The target is a VOC domain-containing protein from Coriobacteriaceae.

Target sequence: MQLSYAHTGIPITHQLGGMRYAPPMKLWISDPTISPDGIEYLYFEEGSPAPSMMKTHTHVALSTDDLDEAAAWCDEVVLGPFEDEPLPGMKQDVLFARKDDLLIEFCCSQ

Starting minibinder sequence: MDKEEAKELLEQLERVAEILLDFAEKAKSIPDPELRKIIQNFEKDLVKALQKIIEEQKRKLKNQ

Structure prediction before any mutation:
Amino acid sequence: MQLSYAHTGIPITHQLGGMRYAPPMKLWISDPTISPDGIEYLYFEEGSPAPSMMKTHTHVALSTDDLDEAAAWCDEVVLGPFEDEPLPGMKQDVLFARKDDLLIEFCCSQ
Amino acid sequence: MDKEEAKELLEQLERVAEILLDFAEKAKSIPDPELRKIIQNFEKDLVKALQKIIEEQKRKLKNQ
Repeated sequence: MQLSYAHTGIPITHQLGGMRYAPPMKLWISDPTISPDGIEYLYFEEGSPAPSMMKTHTHVALSTDDLDEAAAWCDEVVLGPFEDEPLPGMKQDVLFARKDDLLIEFCCSQ
Repeated sequence: MDKEEAKELLEQLERVAEILLDFAEKAKSIPDPELRKIIQNFEKDLVKALQKIIEEQKRKLKNQ
């Protein structure tokens, strides 16, 4: 499988301007491509059903050409797979997994 | 995973670690001290977790 760095995600305790909302996870997310620091900030509202590890750990996001092989390399699937469309027409399958103490978001273009 | 695929994975993980270390170094220059502290702590933990995985992958390749 191929892996390349996409972004870093950091959970925070309040909203920032310009975040988009993901209702199923009660989650506000910044766009790392327009953040001056290149970081994806995540704010989970009270009562978010998101897994505890996502609320408490920084994650590295990696692009991959093989989502199944990426998941099999890890110890546990934390969330997903699910479909995401960060830019119009740019659909991807996404999965969060744990490898040891590392939280990884894998993204695979459709 | 065969030995060549495992070597390629290790090389890719090492490139990711380089990028994260560069971010951690640049975070020292963030002017907002509260944001700088938050980012530095999270980046440090992320880098440490990734480096542990890299060392384990190196051991597996050496013992093959």

All structures and binding outcomes here are computed predictions, not laboratory measurements.

In predicted binding, is a binder with E8D, F42I, L50M and K52H an improvement or a regression over the starting design?

A large regression. Binder D8 gains a hydrogen bond to target Q2, but the smaller I42 loses target P11, and M50 only grazes target L102, where leucine packed. Binder Q12, V16 and L46 also lose contacts, so the cost may come from looser packing along both helices. The starting design remains the best design so far.

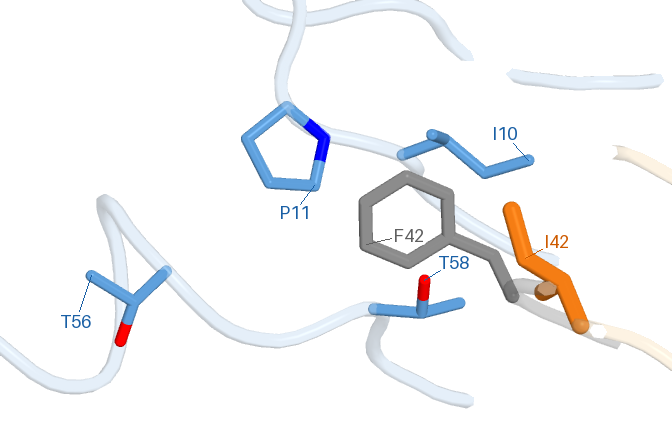
F42I beside target I10, P11 and T58, with the old side chain gray, the new one orange and target residues blue. Throughout, dashed lines are the polar contacts of just the one model drawn; the discussion ignores those that don't recur across predictions.

Are L9V, I38F, I39F and E43Y likely to harm binding?

Yes, the predicted harm is severe, and the binder cannot be placed reliably on the target. Binder L9 had rested against target M1, L3 and W73, which a shorter valine may not reach. The three new aromatic rings could also crowd the interface. The changes are dropped.

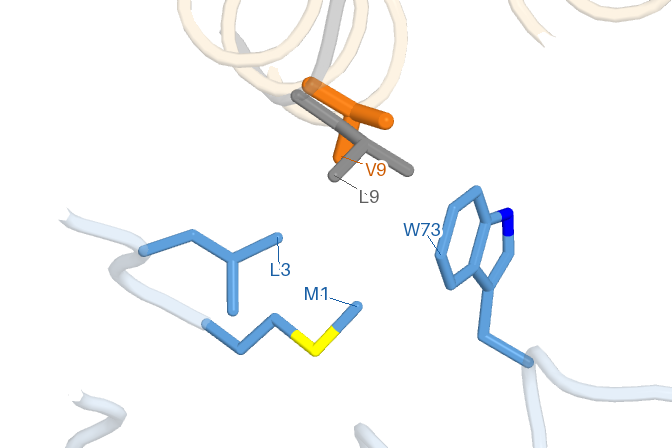
L9V, overlaid on the earlier design's pose, near target M1, L3 and W73.

Would I regret ordering the design with I39P and L50Q?

Probably; predicted binding gets far worse, with no dependable bound arrangement. Binder I39 had packed against the target's own I39, and binder L50 against target L102. Proline tends to break helices and glutamine is a polar substitute for leucine, so either could undermine the second helix's contacts.

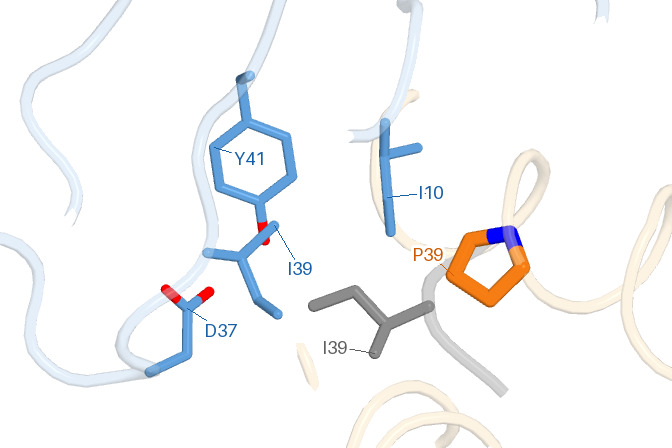
I39P with target I10, D37, I39 and Y41.

Do F23L, E43A, I53D and K60R move predicted binding forward or backward from the starting design?

Far backward, leaving the binder's position uncertain. Binder I53 had nestled among target W73, K99, D100 and L102. Aspartate brings a negative charge to this partly hydrophobic site, beside an acidic residue. That is a plausible cause, although binder F23's ring also disappears from beside target Y5.

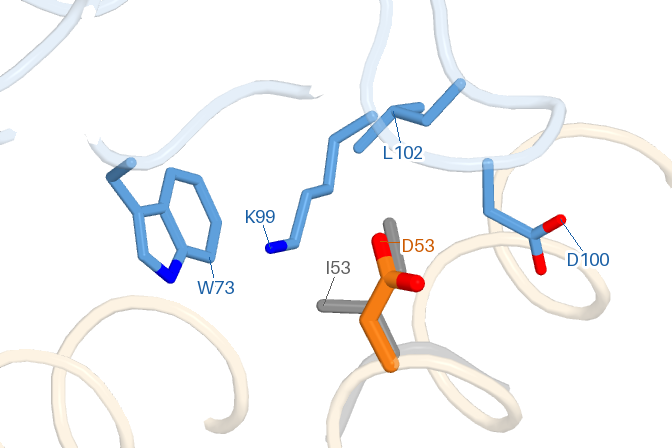
I53D, overlaid on the earlier design's pose, among target W73, K99, D100 and L102.

Is binding likely to suffer from Q12E, I38F, F42L and Q57W?

Yes, it is predicted to suffer badly, and no trustworthy complex emerges. Binder Q12 had hydrogen-bonded to the backbone of target L3. Glutamate lacks glutamine's donor group and might not keep that bond, but the two changes near target I10 could matter too.

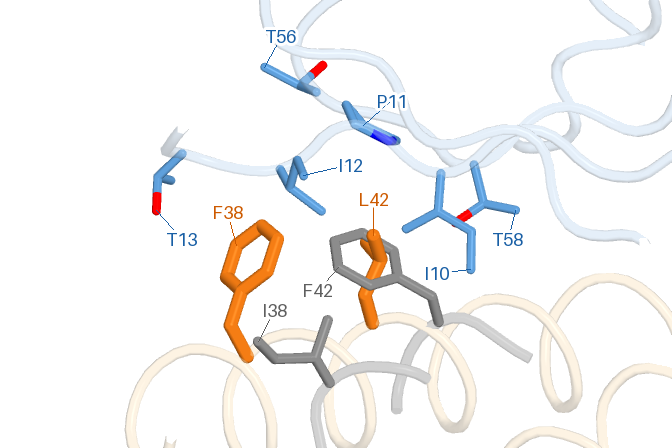
F42L and I38F near target I10, P11, I12 and T58.

Are E43R and L46G changes I'd regret ordering?

Probably; modelled binding falls sharply, and the binder finds no clear placement. Binder L46 had touched target T58, H59, V60 and L102. Glycine has no side chain to fill that space and favors helices poorly, which could explain the loss, though arginine's share is unknown.

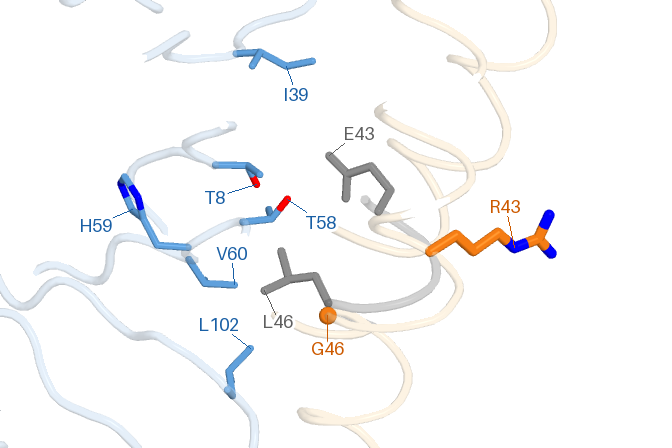
L46G and E43R with target T8, T58, H59, V60 and L102.

Is the design with E8H, L9F, L20K and L35V expected to bind better or worse than the starting design?

Much worse, with no reliable structure to inspect. Phenylalanine may be too bulky where binder L9 met target M1, L3 and W73. Lysine also adds charge where binder L20 lay against target Y5, and valine shortens the side chain that reached target Y41.

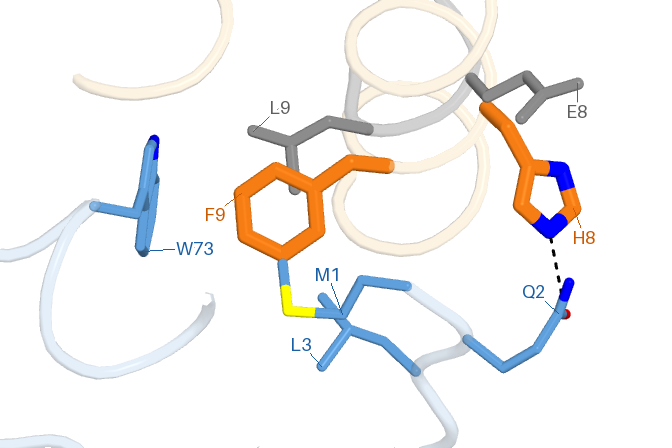
L9F and E8H beside target M1, Q2, L3 and W73.

Are F23R, E43Y, K52Y and Q57W likely to be harmful to binding?

Yes, they are predicted to be very harmful. Binder R23 hydrogen-bonds to the backbone of target D37, Y43 lies against target T8 and I39, and W57 meets target W73. Meanwhile, packing with target P11, D100 and D101 is lost. This mix of gains and losses does not explain so large a drop.

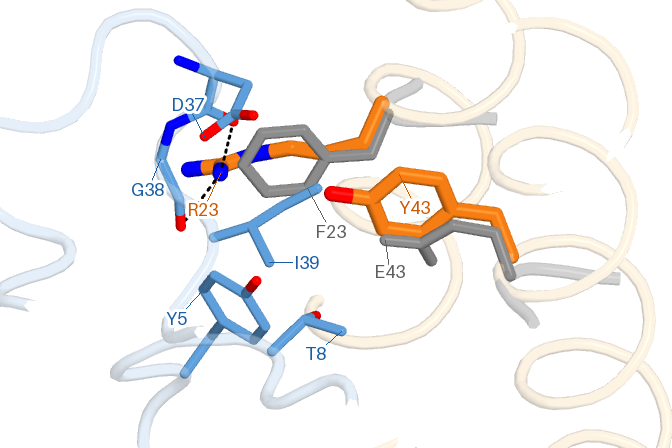
F23R and E43Y with target Y5, T8, D37 and I39.

Binding-wise, would I regret ordering F42A with Q57E?

No, predicted binding improves. Binder A42 gives up target P11 but keeps I10 and T58, while binder E43 and L46 now engage target T8, perhaps because a smaller neighbor lets the helix settle differently. Binder E57 hydrogen-bonds to target W73, which glutamine only brushed. Either change could be responsible, and both carry forward in the best design so far.

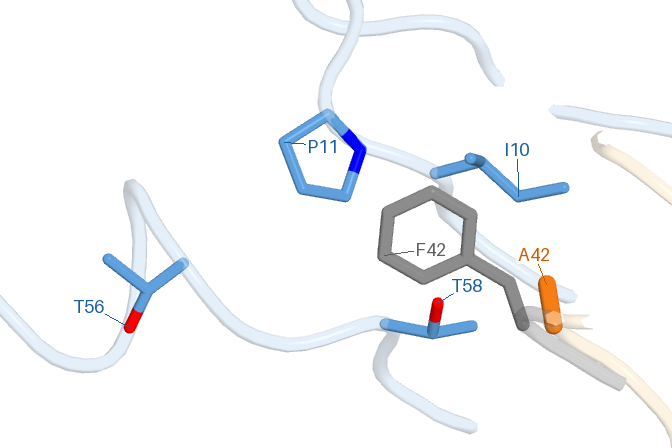
F42A beside target I10, P11 and T58.

Is adding Q12L, L35A, I53V and E57P a predicted improvement or a regression over the best design so far?

A large regression. Binder L12 loses glutamine's hydrogen bonds to the backbone of target M1 and L3, A35 no longer reaches target Y41, and V53 lets go of target D100. P57 forfeits the bond to target W73. A new salt bridge from binder E56 to target K99 apparently cannot compensate.

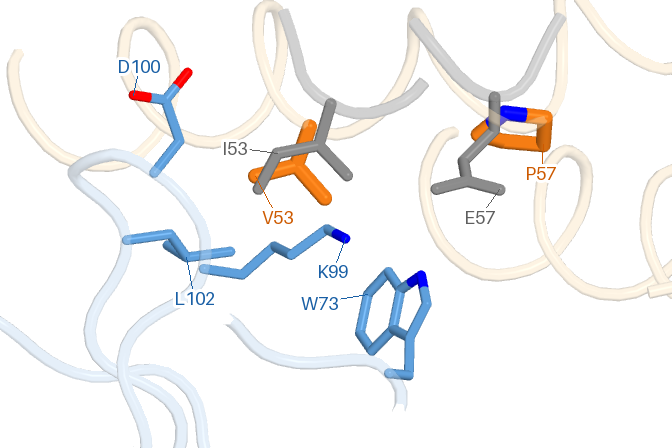
I53V and E57P near target W73, K99, D100 and L102.

Are L20I, L35R, L46M and K60R likely to hurt binding?

No, they are predicted to be neutral. Binder R35 forms a salt bridge with target D37, and binder I20 and M46 both reach target V60. However, position 46 loses target H59, and binder E43 loses its hydrogen bond to target T8. The effects may cancel, and the changes are not kept.

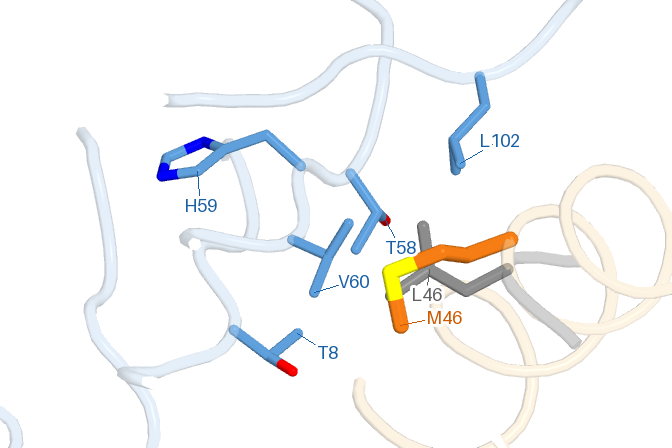
L46M with target T8, T58, H59 and V60.

Would ordering F23M with I38F be a cause for regret?

Not really; predicted binding is about the same. Methionine preserves the contact with target Y5, suggesting that binder position 23 needs no aromatic ring. Binder F38 covers target I10 and I12, while binder L35 loses target Y41. Neither change carries forward.

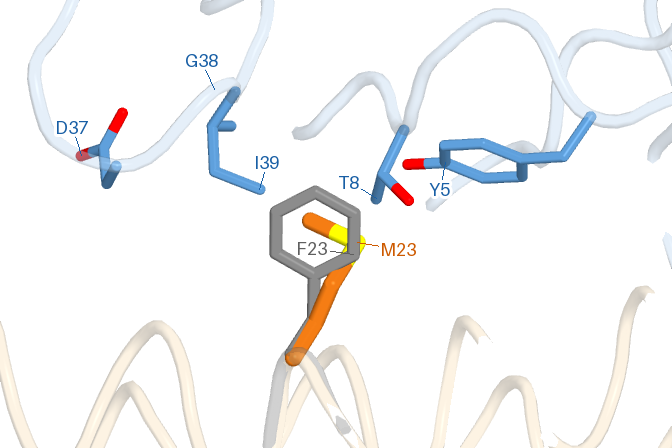
F23M near target Y5, T8, D37 and I39.

Do Q12R, A42F, L46V and E57Q raise or lower predicted binding relative to the best design so far?

They lower it greatly. Binder R12 bonds to target Q2 instead of the backbone of M1 and L3, and Q57 loses the bond to target W73. Binder F42 now touches target T8, while E43 loses its bond there and the shorter V46 loses target T8 and H59. Any of these shifts could contribute.

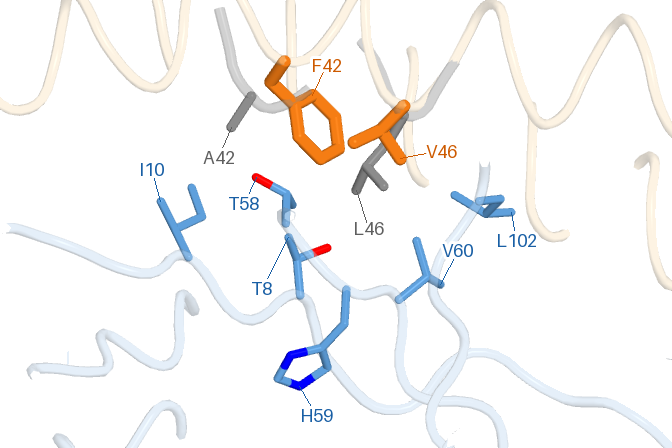
L46V and A42F with target T8, I10, T58, H59 and L102.

Is the combination of Q12L, A42P, E43R and A49L likely to damage binding?

Yes, heavy damage is predicted, and the bound arrangement becomes uncertain. Leucine cannot make binder Q12's side-chain hydrogen bonds, and arginine replaces the glutamate that bonded to target T8. Proline may also distort the helix where it faces target I10 and T58.

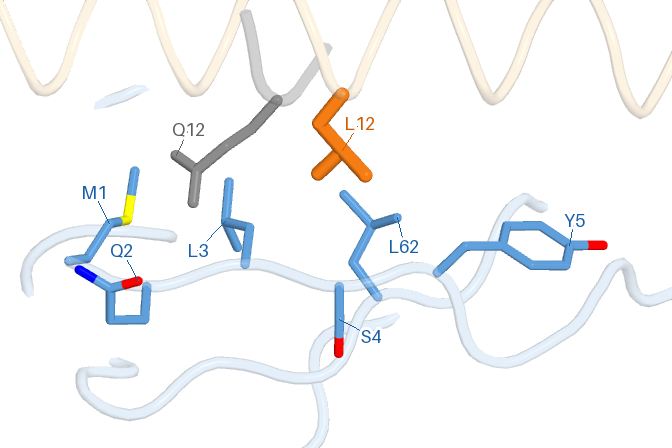
Q12L beside target M1, Q2, L3 and S4.

Would I be sorry to have ordered V16E, F23L, A42F and I53D?

Probably; expected binding is far worse, and no convincing complex forms. Binder V16 had sat against target Y5 and L62, and binder I53 against a patch including target W73 and L102. Burying acids at these sites is probably costly, although four simultaneous changes leave the cause open.

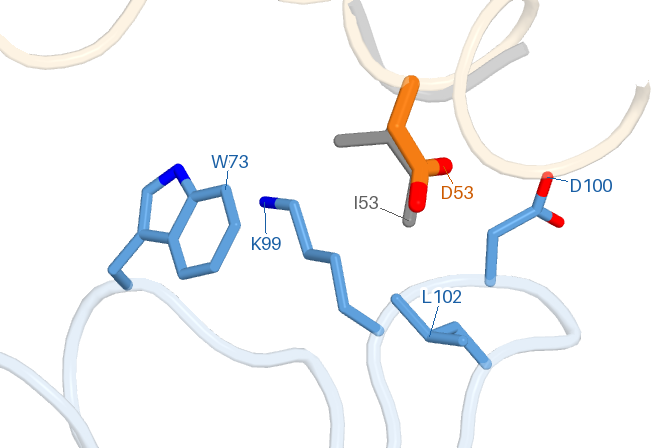
I53D, overlaid on the earlier design's pose, with target W73, K99, D100 and L102.

In predicted binding, is the design with F23K, L35R, I38L and A49K an improvement or a regression over the best design so far?

An improvement. Binder K49 keeps alanine's contact with target L102, lies along target D101 and hydrogen-bonds to its backbone. R35 trades target Y41 for a salt bridge with target D37, L38 settles against target I10, and K23 retains target Y5. Long basic side chains plausibly suit these acidic edges, but no change is isolated, and R35 also appeared in a neutral design. All four carry forward.

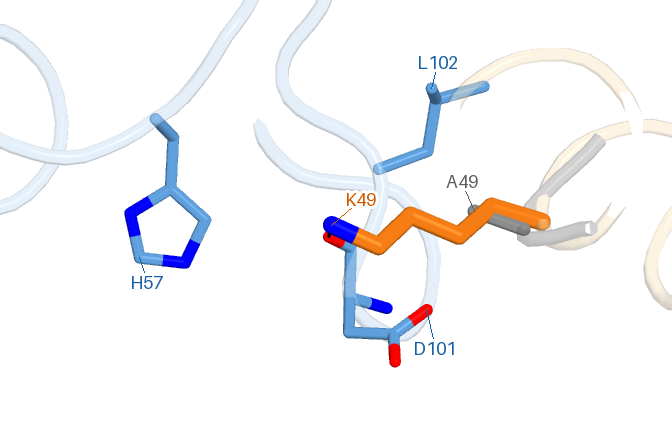
A49K near target H57, D101 and L102.

Are I19M and K23Y likely to weaken binding?

No, the predicted effect is neutral. Both binder positions lean on target Y5 before and after, suggesting that its ring accepts various side chains with enough hydrocarbon surface. The best design so far keeps I19 and K23.

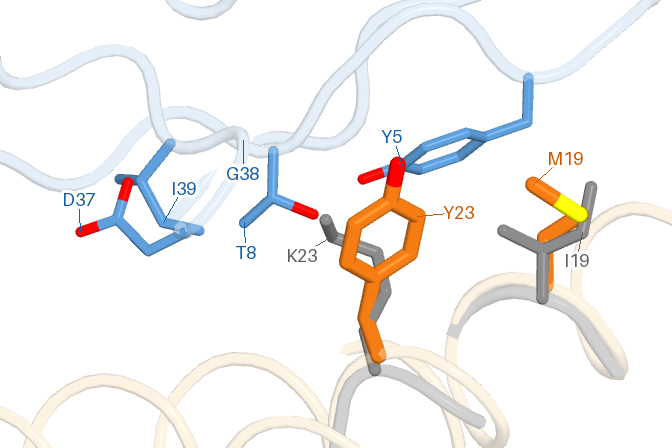
K23Y and I19M with target Y5, T8, D37 and I39.

Is A42F with K49A something I'd regret ordering?

Probably; predicted binding gets worse. Binder A49 still touches target L102 but loses both the packing and the hydrogen bond with target D101. Binder F42 adds target T8 and I39, yet binder E43 and L46 lose T8, as though the ring displaces them. Either reversal may contribute, and neither is kept.

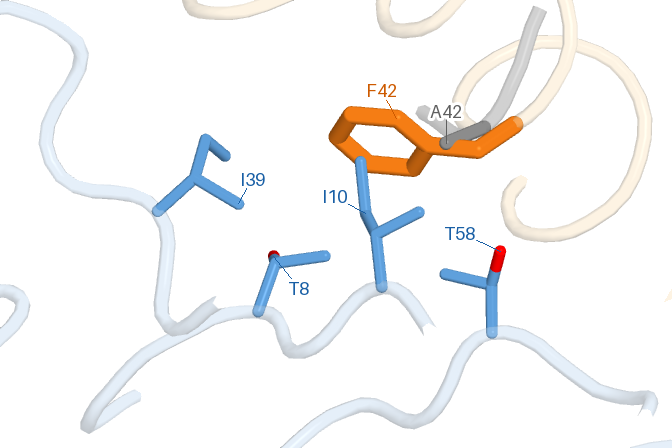
A42F beside target T8, I10, I39 and T58.

The best design overall carries F23K, L35R, I38L, F42A, A49K and Q57E. It is predicted to bind far better than the starting design, with a confidently modelled interface.

Final sequence: MDKEEAKELLEQLERVAEILLDKAEKAKSIPDPERRKLIQNAEKDLVKKLQKIIEEEKRKLKNQ

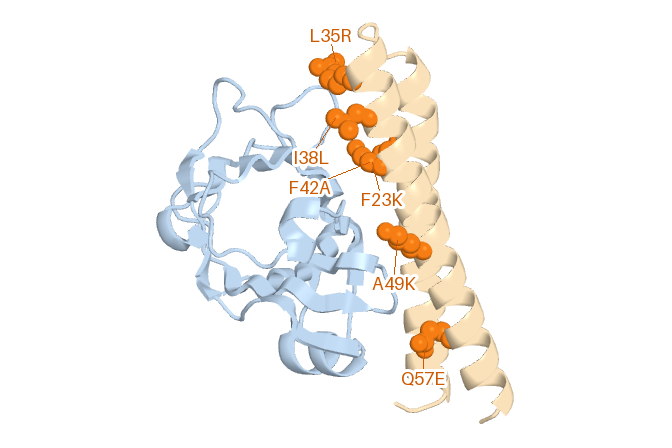
The final complex, with the target pale blue, the binder pale orange and side chains that differ from the start as orange spheres.

Against this target, the predictions favor a hydrophobic face spread over two helices. On the first, binder L9 and L13 meet target W73, while V16, I19 and L20 gather around target Y5. Position 23 also meets Y5 and accommodates phenylalanine, methionine, lysine or tyrosine. On the second helix, aliphatic side chains carry the interface: L38 at target I10, I39 at target I39, L46 at target T8 and T58 through V60, and L50 and I53 at target L102. Small alanine is favored at position 42.

Around that face, the predictions favor polar side chains with specific partners: binder Q12 for the backbone of target M1 and L3, E43 for target T8, R35 for target D37, K49 for the backbone of target D101, and E57 for target W73 and K99. They disfavor designs with proline or glycine in the second helix, acids at 16 or 53, shorter side chains at 46, a return to phenylalanine at 42, or a replacement for Q12. Because every design combines changes, each of these preferences remains an inference.